# Swapping side chains on a minibinder against a four helix bundle protein

The target is a four helix bundle protein from Bacteria candidate phyla.

Target sequence: MTTSNPLPEKALRFSIHAVQVCQKMIKQREYVLSKQLLKSATSIGANIEEAKYAQSKRDFLSKMNIALKEASETQYWIKVIRASGYGSDEVWNPLATEAHELTALLVAITKTLKRKLQLENDDHC

Starting binder: MSKVDEKEVKKKAKEFVKKHGKKELKENQRFLWYFEGASILDDDDLTISEKVEATELFVDEVEKLL

Structure prediction before any mutation:
Amino acid sequence: MTTSNPLPEKALRFSIHAVQVCQKMIKQREYVLSKQLLKSATSIGANIEEAKYAQSKRDFLSKMNIALKEASETQYWIKVIRASGYGSDEVWNPLATEAHELTALLVAITKTLKRKLQLENDDHC
Amino acid sequence: MSKVDEKEVKKKAKEFVKKHGKKELKENQRFLWYFEGASILDDDDLTISEKVEATELFVDEVEKLL
């Protein structure tokens, strides 16, 4: 396990992994659920990239919240696809683990930002 | 009891600021330390609460140094 692998790099690798899994689904003629999964999975990283250019902590939090919502949606689609009997645990376990990890990191960032913003408001009293 | 080693997190925050430089972080790498802080203790056994604690400590220390 590496000692430093920041969220943007983890999100990019996850997006690439999701593309590969979705390409296998498409090859097996699953076009509907694969589209939903691909869209939400790659949106996590896309919103993180946009956040690099945020103009304020509040703007940054907004982008992180969107990424978190996309991570939650991604976990939902993985559950739906698995419950439908498509693919094997060998395919889905690594992807689900990665999605859970991204969620944990996004929660840590959003909670930190919310605390920092709350303290700034209290200081302006 | 928290698994978060506060001294180690603060040490890593100081090393991070030294590595990148205050001017670079403030001018060109906005919010980079939030991303770094979330991953600073890459331990699979950490709870969400402990990850939040480590992130908060790291971010606070970096921002003090900037």

Every structure and every change in binding described here is computed, not measured.

## The aromatic patch and its surroundings

The first trial pairs the binder swaps F31A and I40A. Binder F31, in a loop, lies against target A54, S56, K57 and F60, while binder I40, in helix 3, has no lasting contact. Introduce both and what you get is a large decline in predicted binding. The variant cannot be placed reliably on the target. Losing the ring is a plausible cause, though I40 could matter to the binder's fold.

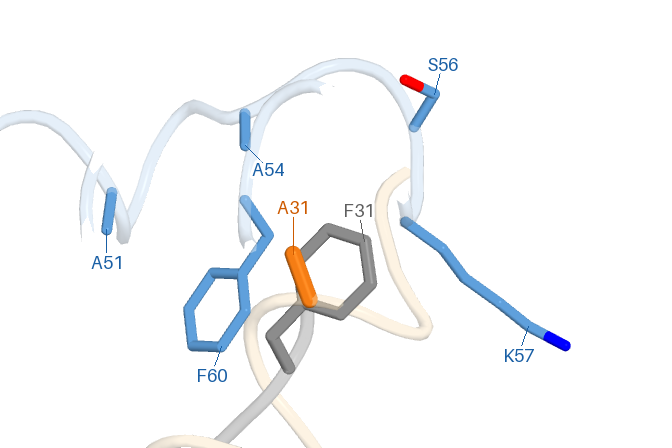
F31A near target A54, S56, K57 and F60, with the old side chain gray, the new one orange and target residues blue. Throughout, dashed lines are the polar contacts of just the one model drawn; the text follows the consensus of the predictions, so the two can differ.

The starting design remains the incumbent, the best so far, and next receives Y34F and E56I. Binder Y34, in helix 3, touches target F60, I109, T112 and L113; binder E56, in helix 4, touches target T112 and forms a salt bridge with R115. Computed against the incumbent, the outcome is strongly negative for binding. No dependable complex emerges to show whether the missing hydroxyl or the new isoleucine is responsible.

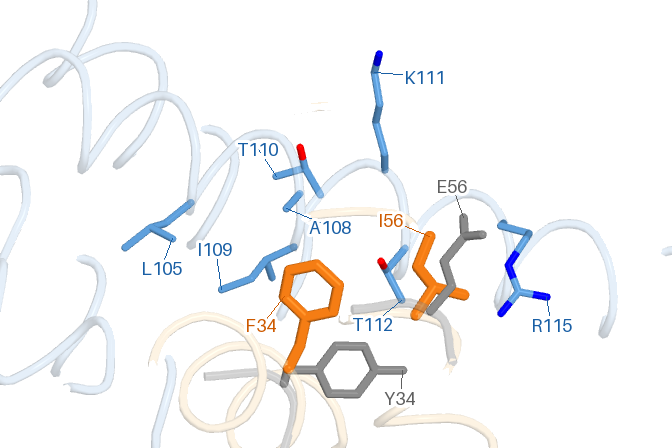
Y34F and E56I, overlaid on the earlier pose, near target I109, T112 and R115.

A38M and E56Q follow. Binder A38, in helix 3, sits against target L105 and I109, and binder E56 pairs with target R115. Compared with the incumbent, this binder shows a large loss of predicted affinity. Its position is uncertain. Methionine may be too bulky for a space that suits alanine, but its effect is not isolated.

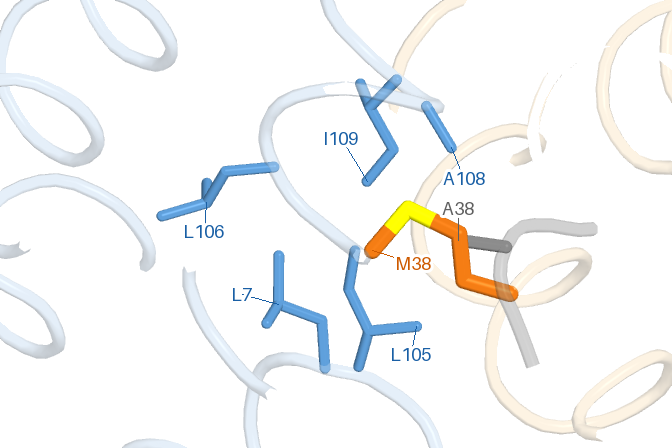
A38M, overlaid on the earlier pose, near target L105 and I109.

The next trial combines F35I and D42F. Binder F35, in helix 3, nestles among target L7, P8, I48, F60, M64 and I109; binder loop residue D42 lies near the like charge of target E101. Taken together, the swaps appear to disfavor modelled binding strongly. F42 reaches target L105, but I35 keeps only target L7, P8 and F60, and binder Y34 loses target I109. Isoleucine probably fills this hydrophobic pocket less fully than a broad ring does.

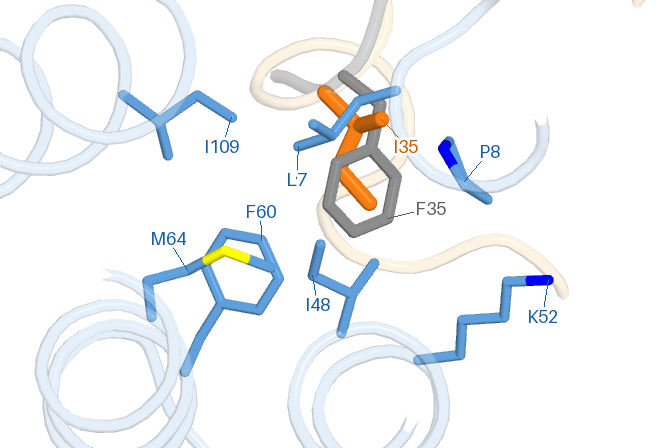
F35I among target L7, P8, I48, F60, M64 and I109.

## Helix 1 and the loops flanking helix 3

E15L, in helix 1, comes with D44P, in the loop after helix 3. Neither original residue has a steady partner on the target. Introduce these and what you get is an improvement in predicted binding, so both carry forward in a new incumbent. The new residues make no steady contact either, leaving the gain unexplained by the interface. Leucine might stabilize its helix, or proline might stiffen the loop.

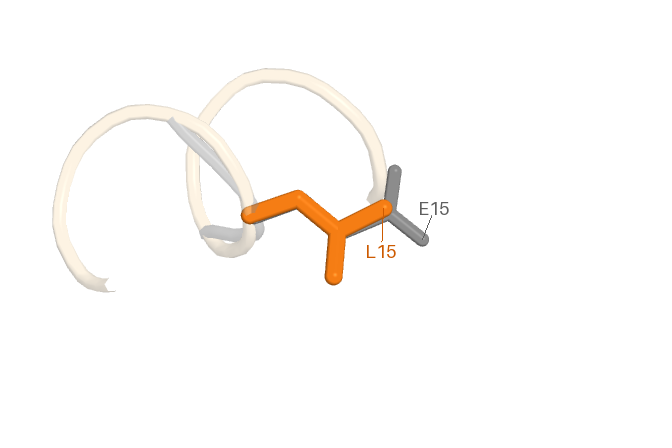
E15L, with no target residue close enough to be drawn.

F31K and Y34F alter two binder rings that both touch target F60. Computed against the incumbent, the result is sharply negative for binding. K31 holds no steady contact, whereas F34 keeps the tyrosine's partners, and binder R30 now sits by the like charge of target K57. This points toward lost packing at position 31, without clearing Y34F.

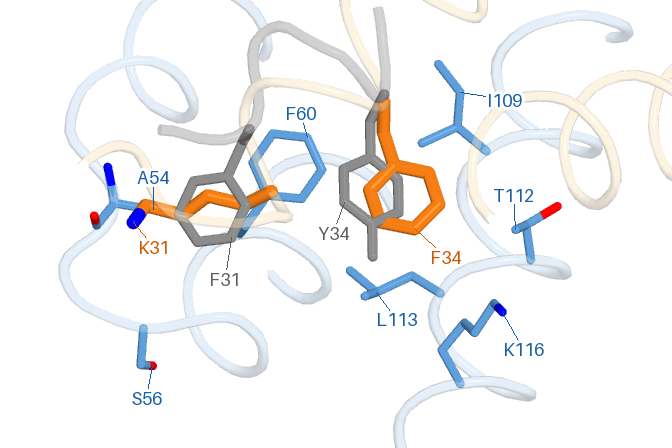
F31K and Y34F near target A54, S56, F60, I109, T112 and L113.

Next come E36M and D42V. In the incumbent, binder E36, in helix 3, grazes target S4 and P6, while binder D42 forms a salt bridge with target K10. The binder carrying both swaps shows a large loss of predicted affinity. V42 meets target L105, and the binder shifts, bringing M36 against target P8, I48, A51 and F60. Binder F31 and Y34 both lose target F60, suggesting that methionine competes with the rings for this surface.

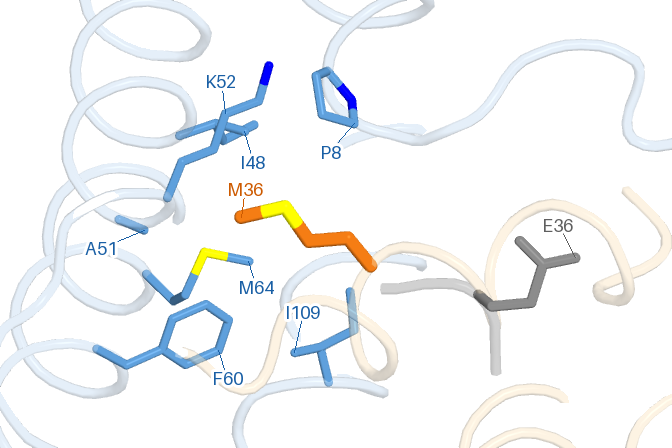
E36M near target P8, I48, A51 and F60, with the old binder overlaid on the new pose.

## Around target K57 and F60

Y34F now appears with E63A. Binder Y34 lies against target F60, I109, T112 and L113, and binder E63, in helix 4, forms salt bridges with target K57 and K116. As a pair, the swaps appear to disfavor predicted binding heavily, and no reliable placement results. Alanine cannot make those bridges. Y34F has also featured in three poor variants, which casts suspicion on removing the hydroxyl, though always alongside another swap.

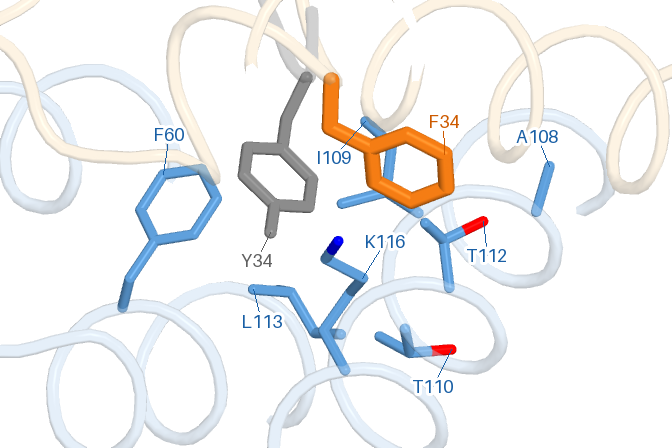
Y34F, overlaid on the earlier pose, near target F60, I109, T112 and L113.

F31L and F35Q replace the binder ring beside target A54, S56 and K57 and the one in the pocket around target I48 and M64. Make both swaps and what you get is a steep decline in predicted binding. The modelled complex is too uncertain to read. Burying a polar amide among hydrophobic residues is usually costly, and leucine may be a poor substitute for a flat ring.

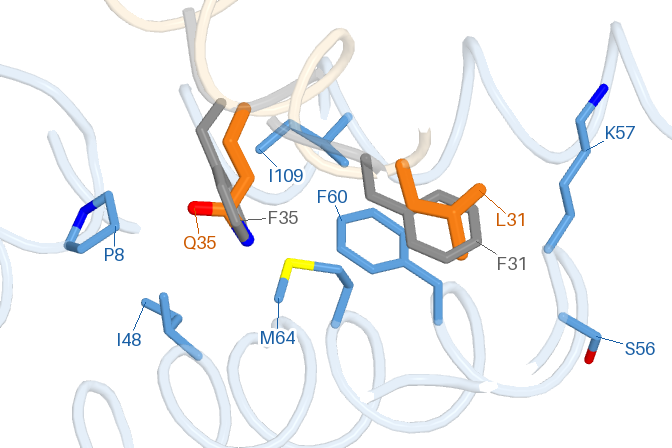
F35Q and F31L near target P8, I48, K57, F60 and M64.

R30E is tried with P44D, which restores the original aspartate. Binder loop residue R30 rests against target Q55, while binder P44 has no steady contact. Computed against the incumbent, the outcome is negative for binding. E30 gains a salt bridge with target K57, but binder F31 loses target A54 and binder D42 loses its bridge to target K10. The new charge pair apparently fails to offset disturbances in the two loops.

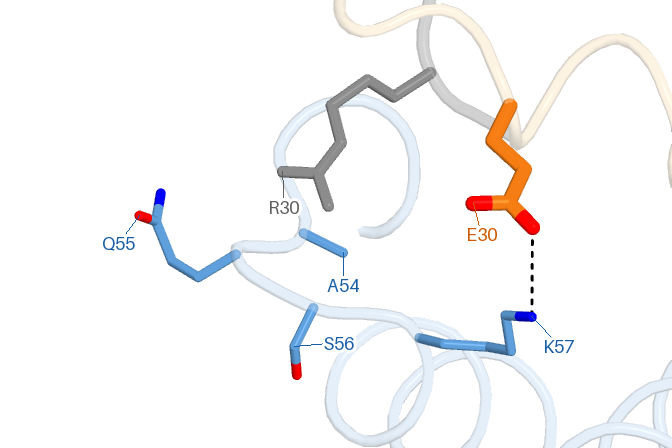
R30E beside target A54, Q55, S56 and K57.

F31V and E36Q change the binder ring that spans target A54, S56, K57 and F60, and the glutamate that skims target S4 and P6. Relative to the incumbent, this binder shows a large loss of computed affinity. It shifts on the target, with V31 only brushing target K52 and F60 and Q36 holding no steady contact. Valine probably lacks the ring's reach, consistent with the results for alanine, lysine and leucine here.

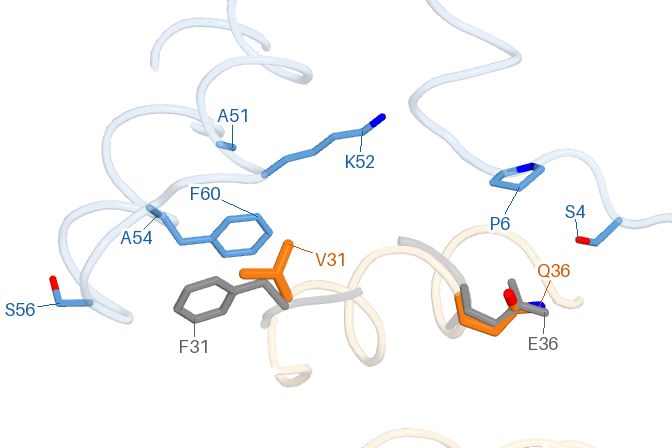
F31V and E36Q near target S4, P6, K52, A54 and F60.

The next pair is R30Q and Y34D. Binder R30 touches target Q55, and binder Y34 covers the largely hydrophobic surface of target F60, I109, T112 and L113. Taken together, the swaps appear to disfavor modelled binding strongly. No trustworthy arrangement is found. A likely cost is putting a short, charged aspartate where a ring shielded nonpolar side chains from water.

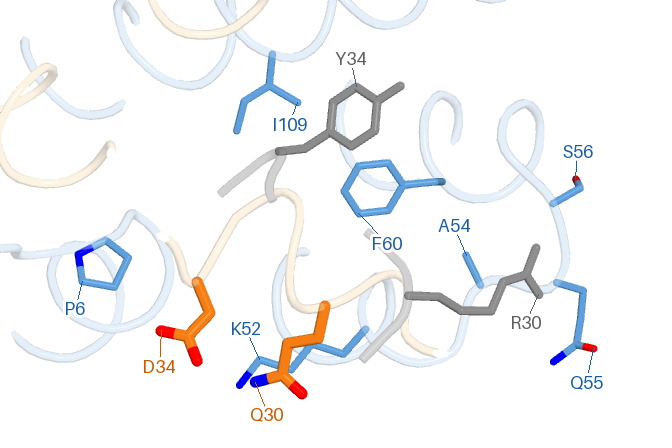
Y34D and R30Q, overlaid on the earlier pose, near target Q55, F60 and I109.

## Helices 3 and 4 and the adjoining loops

T55E and E63K both fall in helix 4. Binder T55 sits against target A108 and T112, and binder E63 bridges target K57 and K116. Introduce the two and what you get is a large decline in predicted binding, without a dependable structure. Either could be responsible: glutamate brings charge into a snug contact, and lysine would face two target lysines.

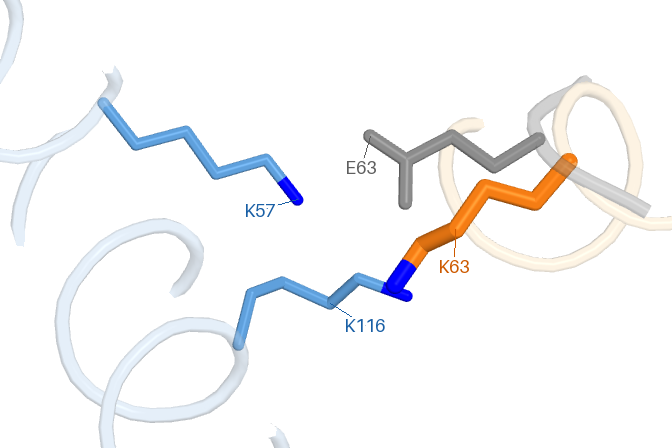
E63K, overlaid on the earlier pose, near target K57 and K116.

L41A comes with T55V. Binder L41, in helix 3, has no steady target contact, while binder T55 meets target A108 and T112. Computed against the incumbent, the outcome is positive for binding, and both swaps join E15L and D44P.

V55 keeps the threonine's partners, and A41 grazes target L105. Binder D42 now leans on target K10 and L105, and binder F35 adds target K52, though binder A38 loses target L105. Valine has threonine's shape with a methyl in place of the hydroxyl, which may suit target A108 better. The smaller residue at 41 may also let the neighboring loop settle closer.

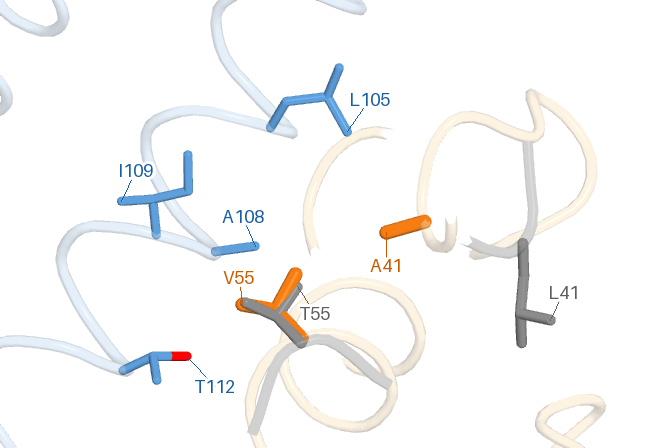
T55V and L41A near target L105, A108, I109 and T112.

R30S and A41E are made on this new incumbent, where binder R30 hydrogen-bonds to the backbone of target Q55 and binder A41 lightly touches target L105. The binder carrying them shows a large loss of predicted affinity. Neither new residue holds a contact. Binder A38 regains target L105, but binder D42 loses its packing and binder S39 its hydrogen bond to the backbone of target N5. Serine may be too short, and glutamate may be unwelcome beside a leucine.

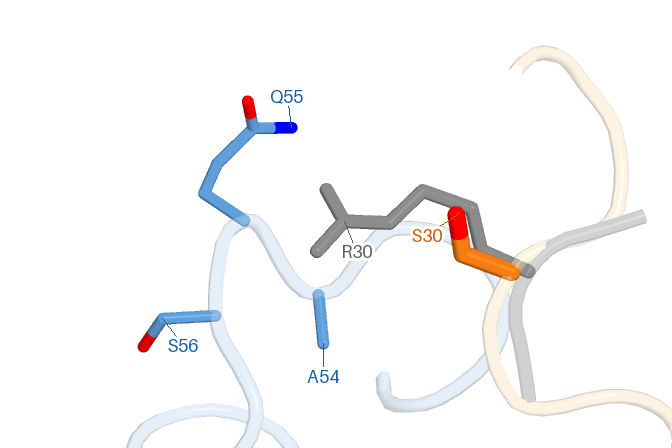
R30S beside target A54, Q55 and S56.

F35M and A38I both lie in helix 3. Binder F35 contacts target L7, P8, I48, K52, F60 and M64, and binder A38 touches target I109. Together, the swaps appear to disfavor predicted binding heavily. I38 reaches target L105 as well as I109, but M35 retains only target P8, and binder R30 and S39 lose their hydrogen bonds to the target backbone. As with the earlier replacements of F35, a poorly filled pocket is plausible; bulk at 38 may contribute.

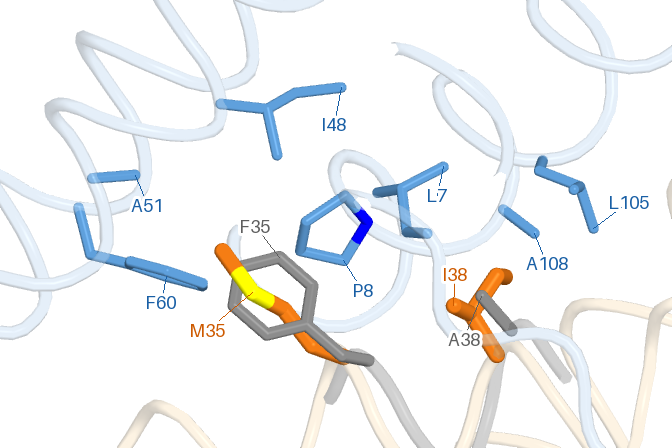
F35M and A38I near target L7, P8, I48, F60 and L105.

P44F and D60W add two large rings. Binder P44 just reaches target E101, while binder D60, in helix 4, forms salt bridges with target R115 and K116. Put both in and what you get is a steep decline in predicted binding. The binder finds no convincing placement. Tryptophan cannot replace the charge pairing, and removing proline may loosen the loop.

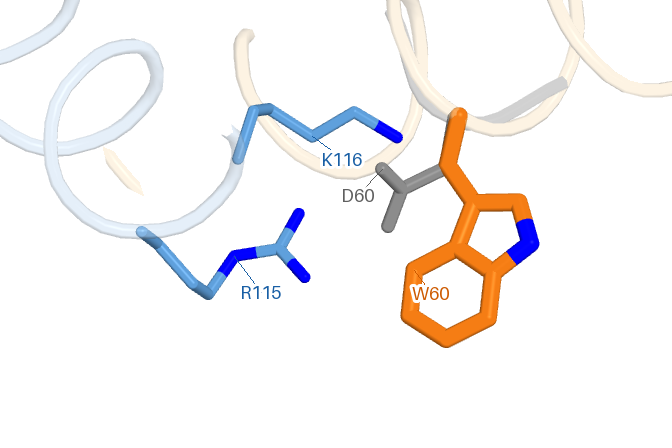
D60W, overlaid on the earlier pose, near target R115 and K116.

W33Y is paired with E56S. Binder W33, in helix 3, has no steady contact; binder E56 touches target T112 and bridges to R115. Computed against the incumbent, the outcome is positive for binding, and both swaps are kept. Y33 brushes target K57, and S56 hydrogen-bonds to target R115. These contacts do not clearly explain the gain. They do suggest that the salt bridge at 56 is dispensable, so its loss need not be why the E56I and E56Q variants fare poorly.

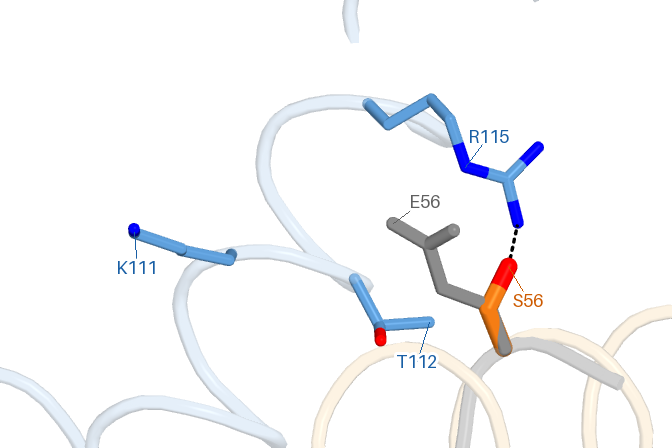
E56S beside target K111, T112 and R115.

## The whole interface

The best design overall carries E15L, W33Y, L41A, D44P, T55V and E56S. It is predicted to bind far better than the start, with a confidently modelled interface.

Final binder: MSKVDEKEVKKKAKLFVKKHGKKELKENQRFLYYFEGASIADDPDLTISEKVEAVSLFVDEVEKLL

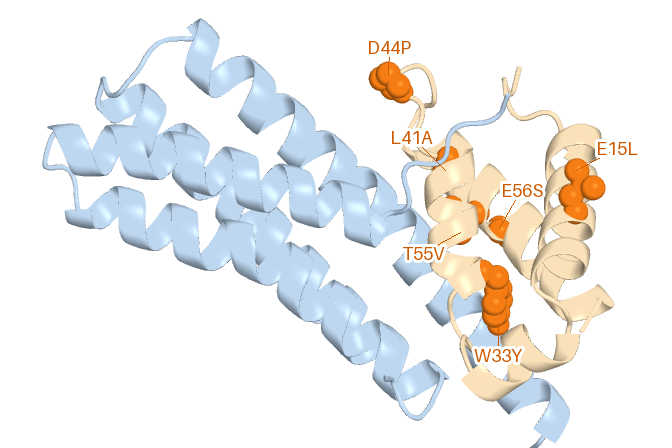
The final complex, with the target pale blue, the binder pale orange and side chains that differ from the start as orange spheres.

The predictions favor three binder rings gathered around target F60: F31 against the loop containing target A54 and S56, Y34 against target T112 and L113, and F35 in the pocket lined by target L7, P8, I48 and M64. Every variant that alters one fares far worse, although swaps always come in pairs, so individual roles remain inferences.

Along the target helix bearing L105, A108, I109 and T112, the favored binder side chains are compact and nonpolar: alanine at 38 and 41, and valine at 55 alongside the unchanged V52 and V59. Around them, binder acids meet target bases, with D42 pairing with target K10, D60 with target R115 and K116, and E63 with target K57 and K116. Binder R30 reaches the backbone of target Q55, serine suffices at 56, and proline is worth keeping at 44.

The predictions argue against replacing the three rings, enlarging binder position 38, putting a long hydrophobic side chain at 36, introducing acids at 41 or 55, or removing them from 60 and 63.